Scientist: The target is an acylphosphatase from Archaeoglobales: MRVEVYVEGVVQGVGFRYFTQRIAKEIGIKGFVKNLADGRVYIVADGDEEQLDKFLSYIKKGSRSSIVRRVEVREIEESEKFENFNIRF
The starting binder is a nanobody: QVQLVESGGGLVQAGGTLKLSCAASGSVFSRFLMAWYRQAPGKQRELVASIYLRSVINYADSVKGRFTISKDNAENTLYLRMNSLKPEDTAVYYCKAIRPTSRGDLAYWGQGTQVTVSS

Structure prediction before any mutation:
Amino acid sequence: MRVEVYVEGVVQGVGFRYFTQRIAKEIGIKGFVKNLADGRVYIVADGDEEQLDKFLSYIKKGSRSSIVRRVEVREIEESEKFENFNIRF
Amino acid sequence: QVQLVESGGGLVQAGGTLKLSCAASGSVFSRFLMAWYRQAPGKQRELVASIYLRSVINYADSVKGRFTISKDNAENTLYLRMNSLKPEDTAVYYCKAIRPTSRGDLAYWGQGTQVTVSS
């Protein structure tokens, strides 16, 4: 299954995208993370239900330097194939 | 198709505790965004708490620290534990289930359970 995730809070300029990539690779999540112009972080994450639940639990907690206030999730169709988890700019 | 049945409402004194349940029937429950809404007399229905999978949980500011949402995927049941209840928590409480997809959401509502908090 694939989800898109919007992360609100103090999440840009604090190493959050690097944290996200590291966690995704450890769990086996494919996709990408990027900063949005409005200050949110956007994630596309591909994995099974158990992998995604574990991944999202780390995202909700955030990195040491981040503050995650809200996480919004929407299931999306698997049209693009991902072979790893990248930071996009 | 999903059917939702709330239970556990009732009359309780201020400061008391209630635990609401929402039994879901039908297809896979675990991938739904599950939520509790409430509607007080003369007011609009408002979000109380939501849970996606097990880890993505949101609360209305008015209930943070007092209410706890949880679910049991094996029993297809959503819960709301309500502590430190106040008269302003008096409302009909509704269970909602959504598949939050990019192609559009399919939403299901329960019939509601009354919670009345006396001072």
Where do they meet?

Colleague: The structures and binding effects here all come from a prediction model, not from measurements. Numbering runs sequentially along each chain, without an antibody scheme. The nanobody's CDR2 loop lies against a target helix carrying Glu49, Asp53, Leu56 and Lys60. CDR3 follows a target strand through Arg74 and Glu75, while CDR1 reaches target Met1, Glu49 and Glu75. Each candidate is compared with the template, the best design so far.

Scientist: What do p.Thr101Tyr and p.Ser102Arg do in CDR3?

Colleague: They are predicted to be harmless but no help, so the template stays. Tyr101 rests against target Glu75, perhaps offsetting the lost backbone hydrogen bonds to target Arg74 and Glu75.

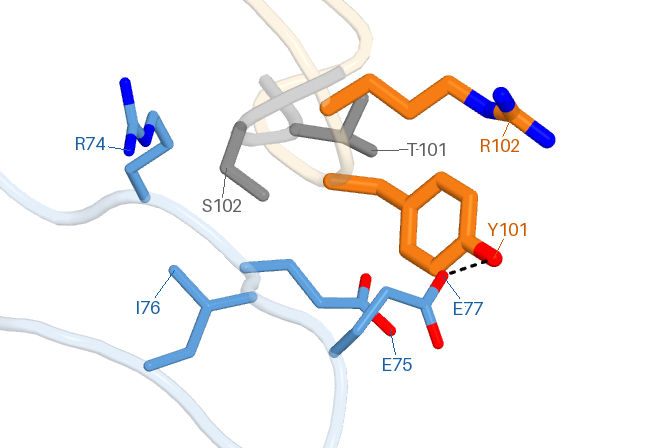
Mutations p.Thr101Tyr and p.Ser102Arg, with old side chains gray, new ones orange, and target Arg74 to Glu77 blue. Dashes in these pictures mark polar contacts in a single prediction; a bond that most other predictions lack is treated as absent in the text.

Scientist: And p.Asn58Ile with p.Pro100Gly and p.Ser102Ala?

Colleague: That candidate is far less likely to bind, by the model, which cannot place it reliably. Binder Pro100 and Ser102 normally bond to the backbone of target Glu75. Glycine may loosen that loop, but no mutation is isolated.

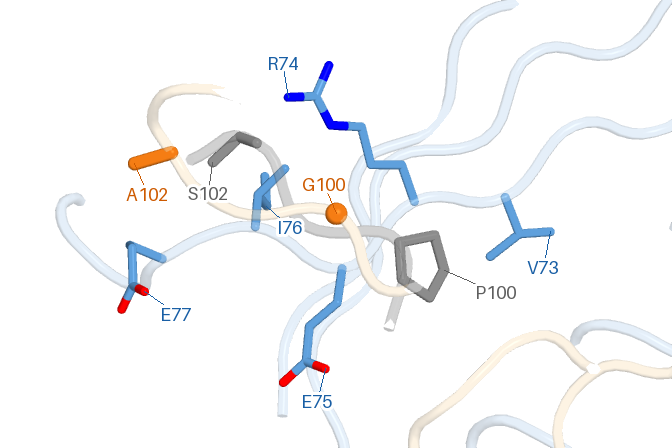
Mutations p.Pro100Gly and p.Ser102Ala beside target Val73 to Glu77.

Scientist: What about p.Ser55His with p.Pro100Ser?

Colleague: They are predicted to strengthen binding, and both enter the template. In CDR2, His55 gives up serine's contact with target Ser57 and one hydrogen bond, but packs against target Asp53 while still bonding to it. Ser100 keeps the backbone bond and adds contact with target Arg74. Binder Arg31 also gains a salt bridge to target Glu49.

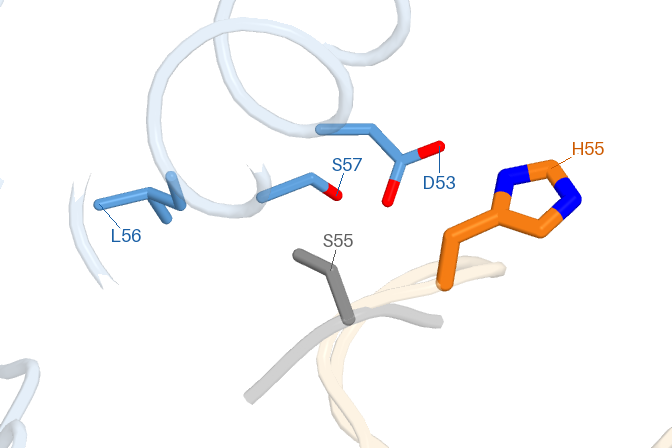
Mutation p.Ser55His beside target Asp53, Leu56 and Ser57.

Scientist: How do p.Arg31Tyr and p.Ile57Val fare?

Colleague: The pair is predicted to be harmful. In CDR1, Tyr31 still touches target Met1 and Glu49, but cannot form arginine's salt bridges to Glu49 and Glu75. The lost charge is the likelier cause, since either residue at 57 only grazes target Lys60.

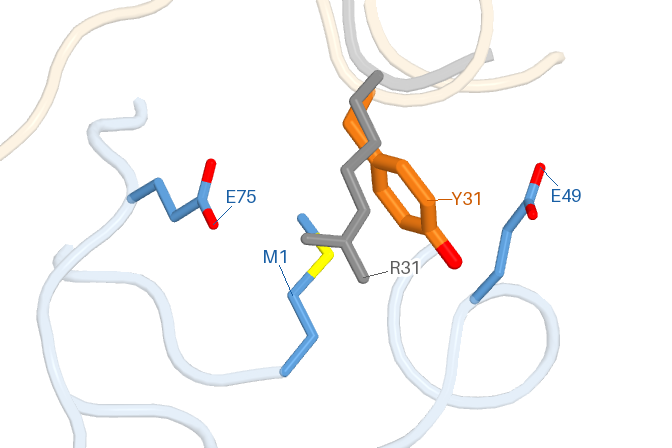
Mutation p.Arg31Tyr among target Met1, Glu49 and Glu75.

Scientist: And p.Val56Tyr with p.Ser102Ala?

Colleague: Binding is predicted to weaken. Tyr56 reaches beyond target Leu56 to Lys60 and Val71, but Ala102 loses the backbone bonds to target Arg74 and Glu75. Either mutation could be responsible.

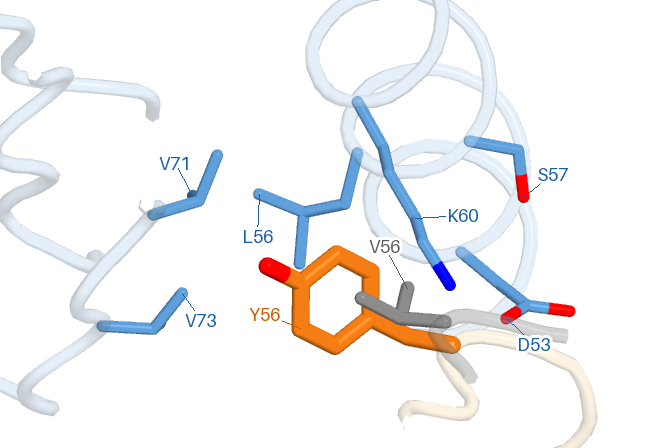
Mutation p.Val56Tyr near target Leu56, Lys60 and Val71.

Scientist: What happens with p.Tyr52Phe, p.Arg54Tyr and p.Ser100Phe?

Colleague: By the model, this candidate is less likely to bind. The old contacts survive, and Phe52 and Tyr54 add packing on target Met1 and Asp53 respectively, so the contacts don't explain the decline.

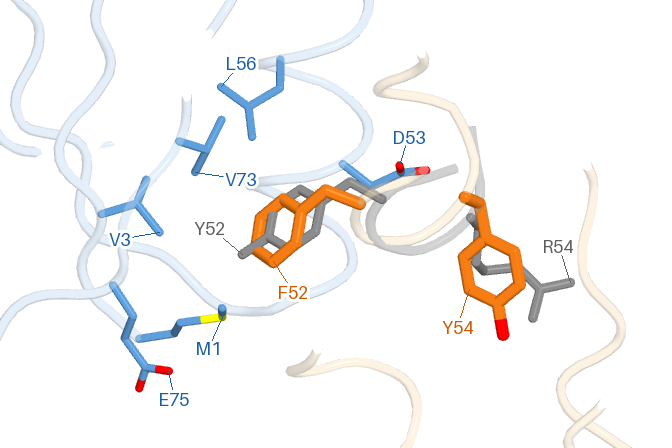
Mutations p.Tyr52Phe and p.Arg54Tyr with target Met1, Asp53, Leu56 and Val73.

Scientist: What about p.Ser100Met alone?

Colleague: Predicted binding is essentially unchanged, and Ser100 stays. Methionine makes the same contacts with target Arg74 and Glu75, as a backbone bond needs no particular side chain. Binder Asp105 gains a salt bridge to target Arg74, without evident benefit.

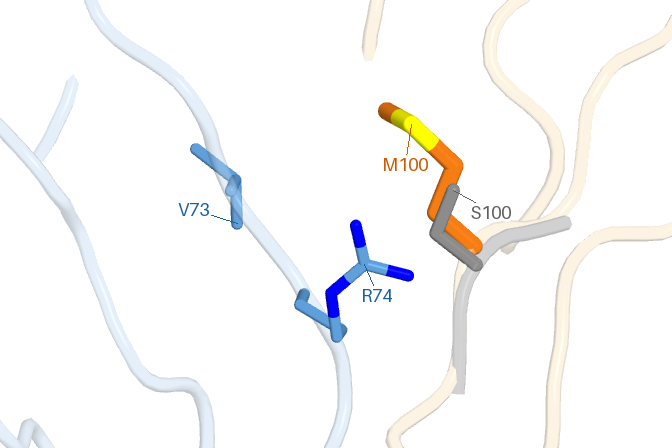
Mutation p.Ser100Met beside target Val73 and Arg74.

Scientist: And p.Asn58Gln with p.Ser100Arg?

Colleague: These are predicted to be helpful and are carried forward. Gln58 trades a hydrogen bond to target Lys60 for packing. Arg100 keeps serine's contacts and adds a salt bridge to target Glu72, despite lying near the positive target Arg74. Binder Asp105 pairs with that arginine, possibly easing the repulsion.

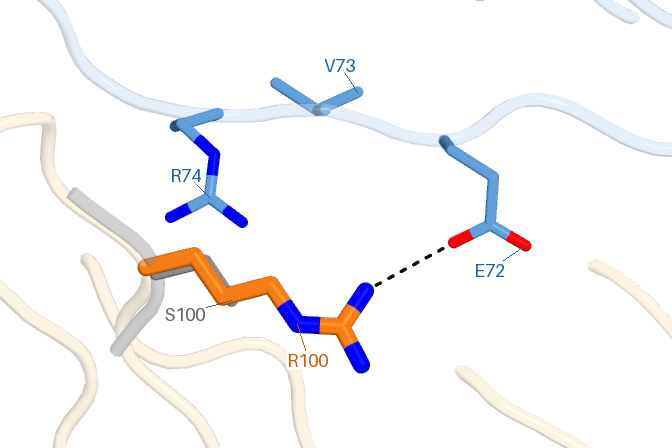
Mutation p.Ser100Arg beside target Glu72, Val73 and Arg74.

Scientist: What do p.Leu53Ile and p.Arg54Gly do in CDR2?

Colleague: They are predicted to weaken binding. Ile53 adds target Glu49 to its contacts with Leu52 and Asp53, and Gly54 retains the backbone bond to target Asp53. The contacts offer no explanation, though glycine's flexibility might be costly.

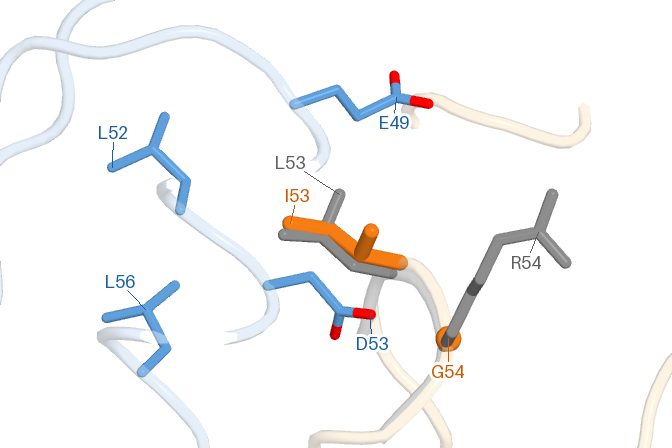
Mutations p.Leu53Ile and p.Arg54Gly against target Glu49, Leu52 and Asp53.

Scientist: How about p.Tyr52Phe with p.Arg99Asp?

Colleague: The model finds binding much less likely. Phe52 preserves the packing on target Leu56 and Val73, but Asp99 replaces a salt bridge to target Glu75 with two neighbouring negative charges. That reversal probably does most of the damage.

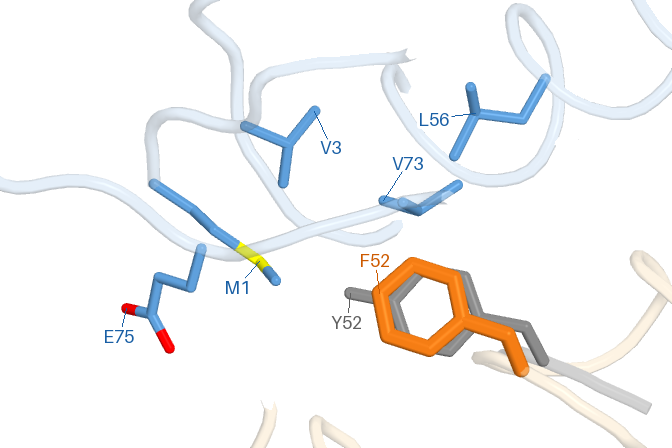
Mutation p.Tyr52Phe near target Leu56, Val73 and Glu75.

Scientist: And p.Val56Phe by itself?

Colleague: It is predicted to be harmful. Where valine touches target Leu56, the ring also reaches Lys60, Val71 and Val73. Broader contact is no guarantee of a better fit, and the reason for the loss is unclear.

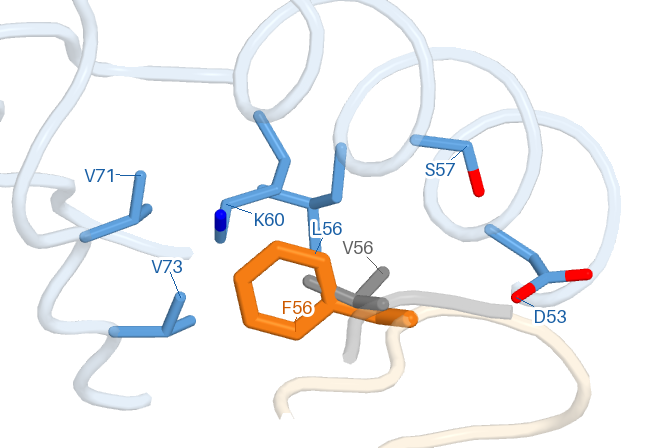
Mutation p.Val56Phe among target Leu56, Lys60, Val71 and Val73.

Scientist: What does p.Tyr52Arg do?

Colleague: It is predicted to weaken binding sharply, leaving no dependable bound arrangement. Tyrosine covers target Leu56 and Val73, a hydrophobic patch that presumably suits a ring better than a flexible, charged side chain.

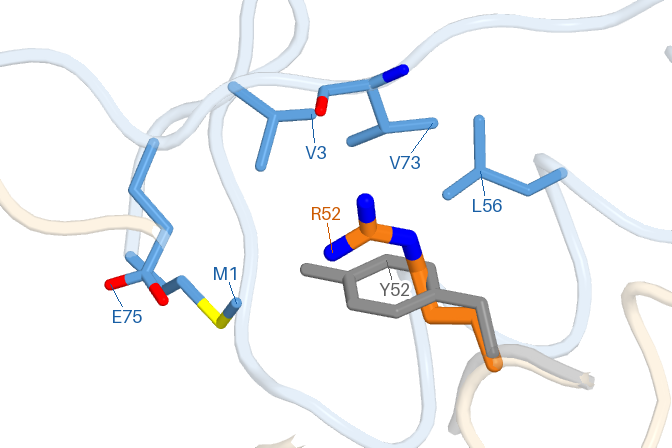
Mutation p.Tyr52Arg laid onto the earlier design's pose, near target Leu56 and Val73.

Scientist: And p.Arg54Phe with p.Asp105Leu?

Colleague: That candidate is less likely to bind, by the model. Phe54 adds packing on target Glu49 and Asp53, but Leu105 loses the salt bridge to target Arg74, and binder Thr101 loses its hold on the strand. The CDR3 losses may outweigh the gain.

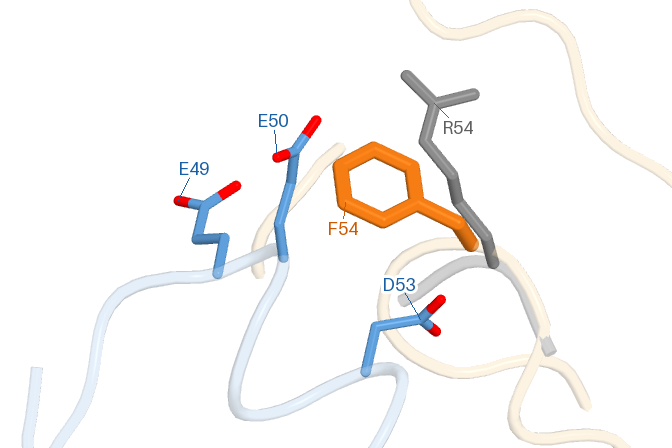
Mutation p.Arg54Phe beside target Glu49, Glu50 and Asp53.

Scientist: What about p.Phe29Asn in CDR1?

Colleague: It is predicted to be helpful, and joins the template. Neither residue makes lasting contact with the target, so any effect is presumably indirect, perhaps through loop shape.

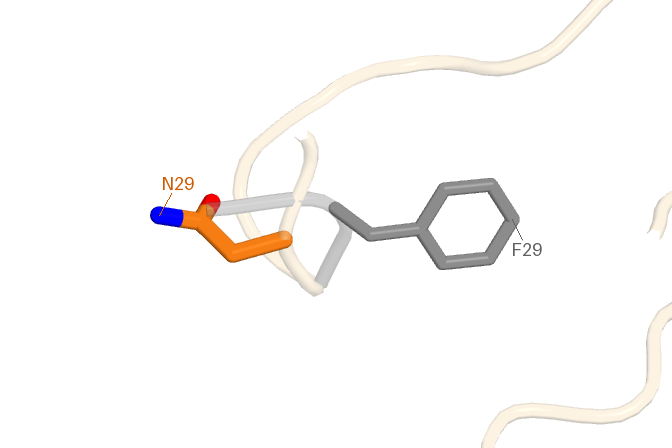
Mutation p.Phe29Asn, with no target residue close enough to draw.

Scientist: How do p.Tyr52Ile and p.Ser102Lys fare?

Colleague: They are predicted to be very harmful, and the binder's placement becomes uncertain. Removing the ring from target Leu56 and Val73 may be responsible, as may disturbing binder Ser102 beside target Glu75 and Ile76.

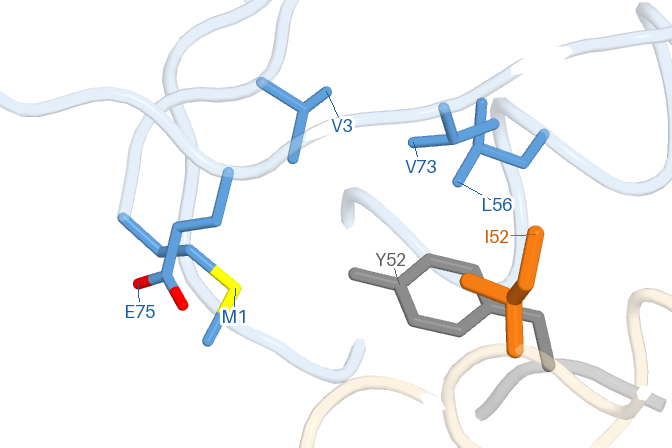
Mutation p.Tyr52Ile near target Met1, Leu56 and Val73.

Scientist: And p.Leu33Ile, p.Arg54Phe and p.Val56Phe together?

Colleague: Binding is predicted to strengthen, and all three are kept. Phe54 adds packing on target Glu49 and Asp53. Phe56 extends from target Leu56 to Lys60 and Val71, and gains a backbone bond to Asp53. Binder Leu53 picks up target Met1 and Glu49, while Ile33, at a previously uninvolved position, just brushes target Val73.

Scientist: Yet both phenylalanines appear in rejected candidates.

Colleague: Context seems to matter. Phe54 now has binder Asp105 intact, and the accompanying changes may seat Phe56 differently. No single mutation can take the credit.

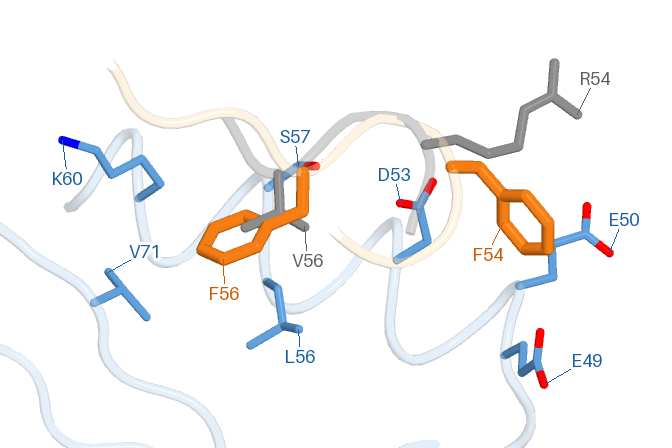
Mutations p.Arg54Phe and p.Val56Phe with target Glu49, Asp53, Leu56, Lys60 and Val71.

Scientist: What happens with p.Leu53Trp and p.Asp105Tyr?

Colleague: The candidate is far less likely to bind, by the model, and has no trustworthy pose. Tryptophan may overcrowd leucine's place among target Met1, Glu49, Leu52 and Asp53, while tyrosine cannot supply the salt bridge to target Arg74.

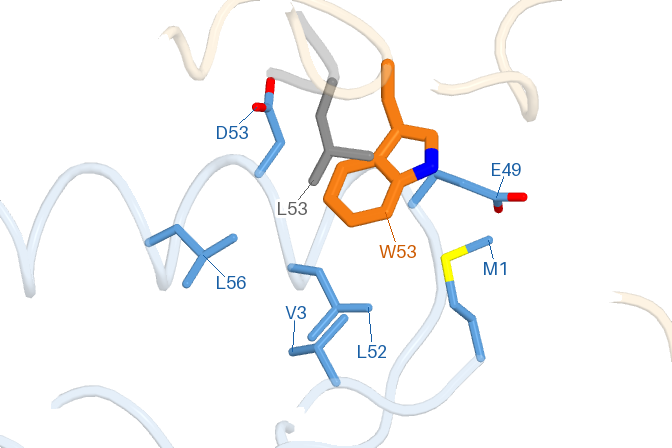
Mutation p.Leu53Trp among target Met1, Glu49, Leu52 and Asp53.

Scientist: And p.Phe54Leu, p.Gln58Asn and p.Arg100Leu?

Colleague: Together they are predicted to weaken binding greatly. Leu54 loses the ring's packing on the helix. The shorter Asn58 loses glutamine's packing on target Lys60 and Val71, and its hydrogen bond to that valine's backbone. Leu100 forfeits the salt bridge to target Glu72.

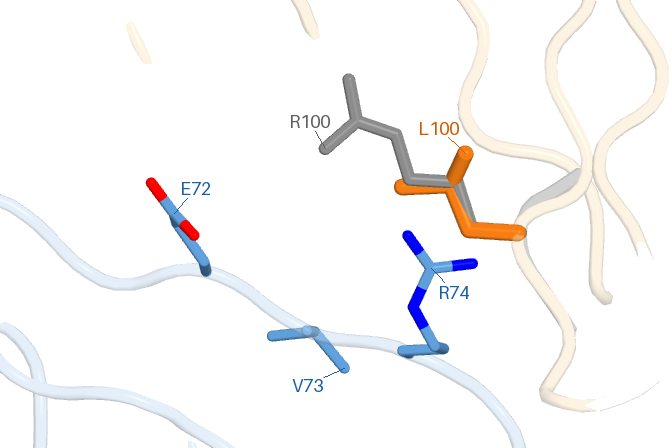
Mutation p.Arg100Leu beside target Glu72, Val73 and Arg74.

Scientist: What about p.Phe54Met with p.Gln58Asn?

Colleague: This pair is also predicted to be very harmful. The same contacts disappear at binder positions 54 and 58, and Arg100, though retained, loses target Glu72. That suggests changes in CDR2 can shift CDR3 too.

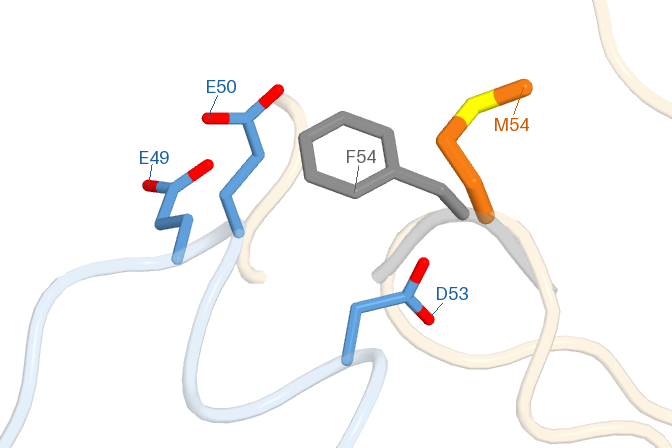
Mutation p.Phe54Met beside target Glu49, Glu50 and Asp53.

Scientist: Which design is best overall?

Colleague: The template carrying p.Phe29Asn, p.Leu33Ile, p.Arg54Phe, p.Ser55His, p.Val56Phe, p.Asn58Gln and p.Pro100Arg. By the model, it is far more likely to bind than the start, with a confidently predicted interface. Its sequence is: QVQLVESGGGLVQAGGTLKLSCAASGSVNSRFIMAWYRQAPGKQRELVASIYLFHFIQYADSVKGRFTISKDNAENTLYLRMNSLKPEDTAVYYCKAIRRTSRGDLAYWGQGTQVTVSS

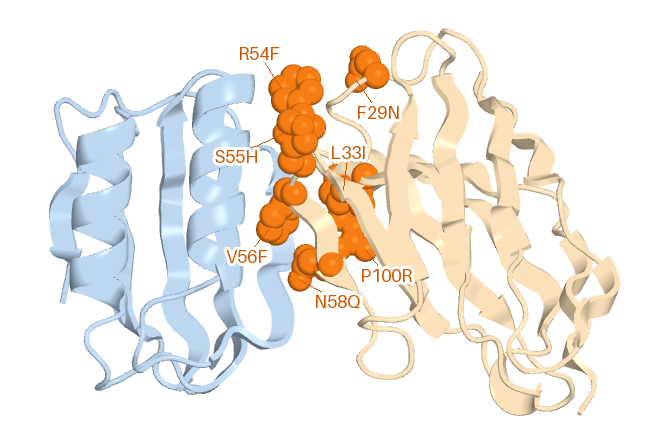
The final complex, with the target pale blue, the binder pale orange, and side chains that differ from the start as orange spheres.

Scientist: So what does this target want from a binder?

Colleague: The predictions favor a closely packed CDR2 flanked by complementary charges. That means an aromatic Tyr52 over target Leu56 and Val73, a moderately sized Leu53, and Phe54 and His55 around target Asp53. Gln58 has the length to reach target Val71, while Phe56 is favored only in combination.

Around that core, they favor binder Arg31, Arg99 and Arg100 facing target Glu49, Glu75 and Glu72, binder Asp105 facing target Arg74, and a CDR3 backbone bonded along the strand. They disfavor candidates that remove the ring at binder position 52, shorten Gln58, put glycine in the contact loops, or strip or reverse those charges, although most of that evidence comes from combined mutations.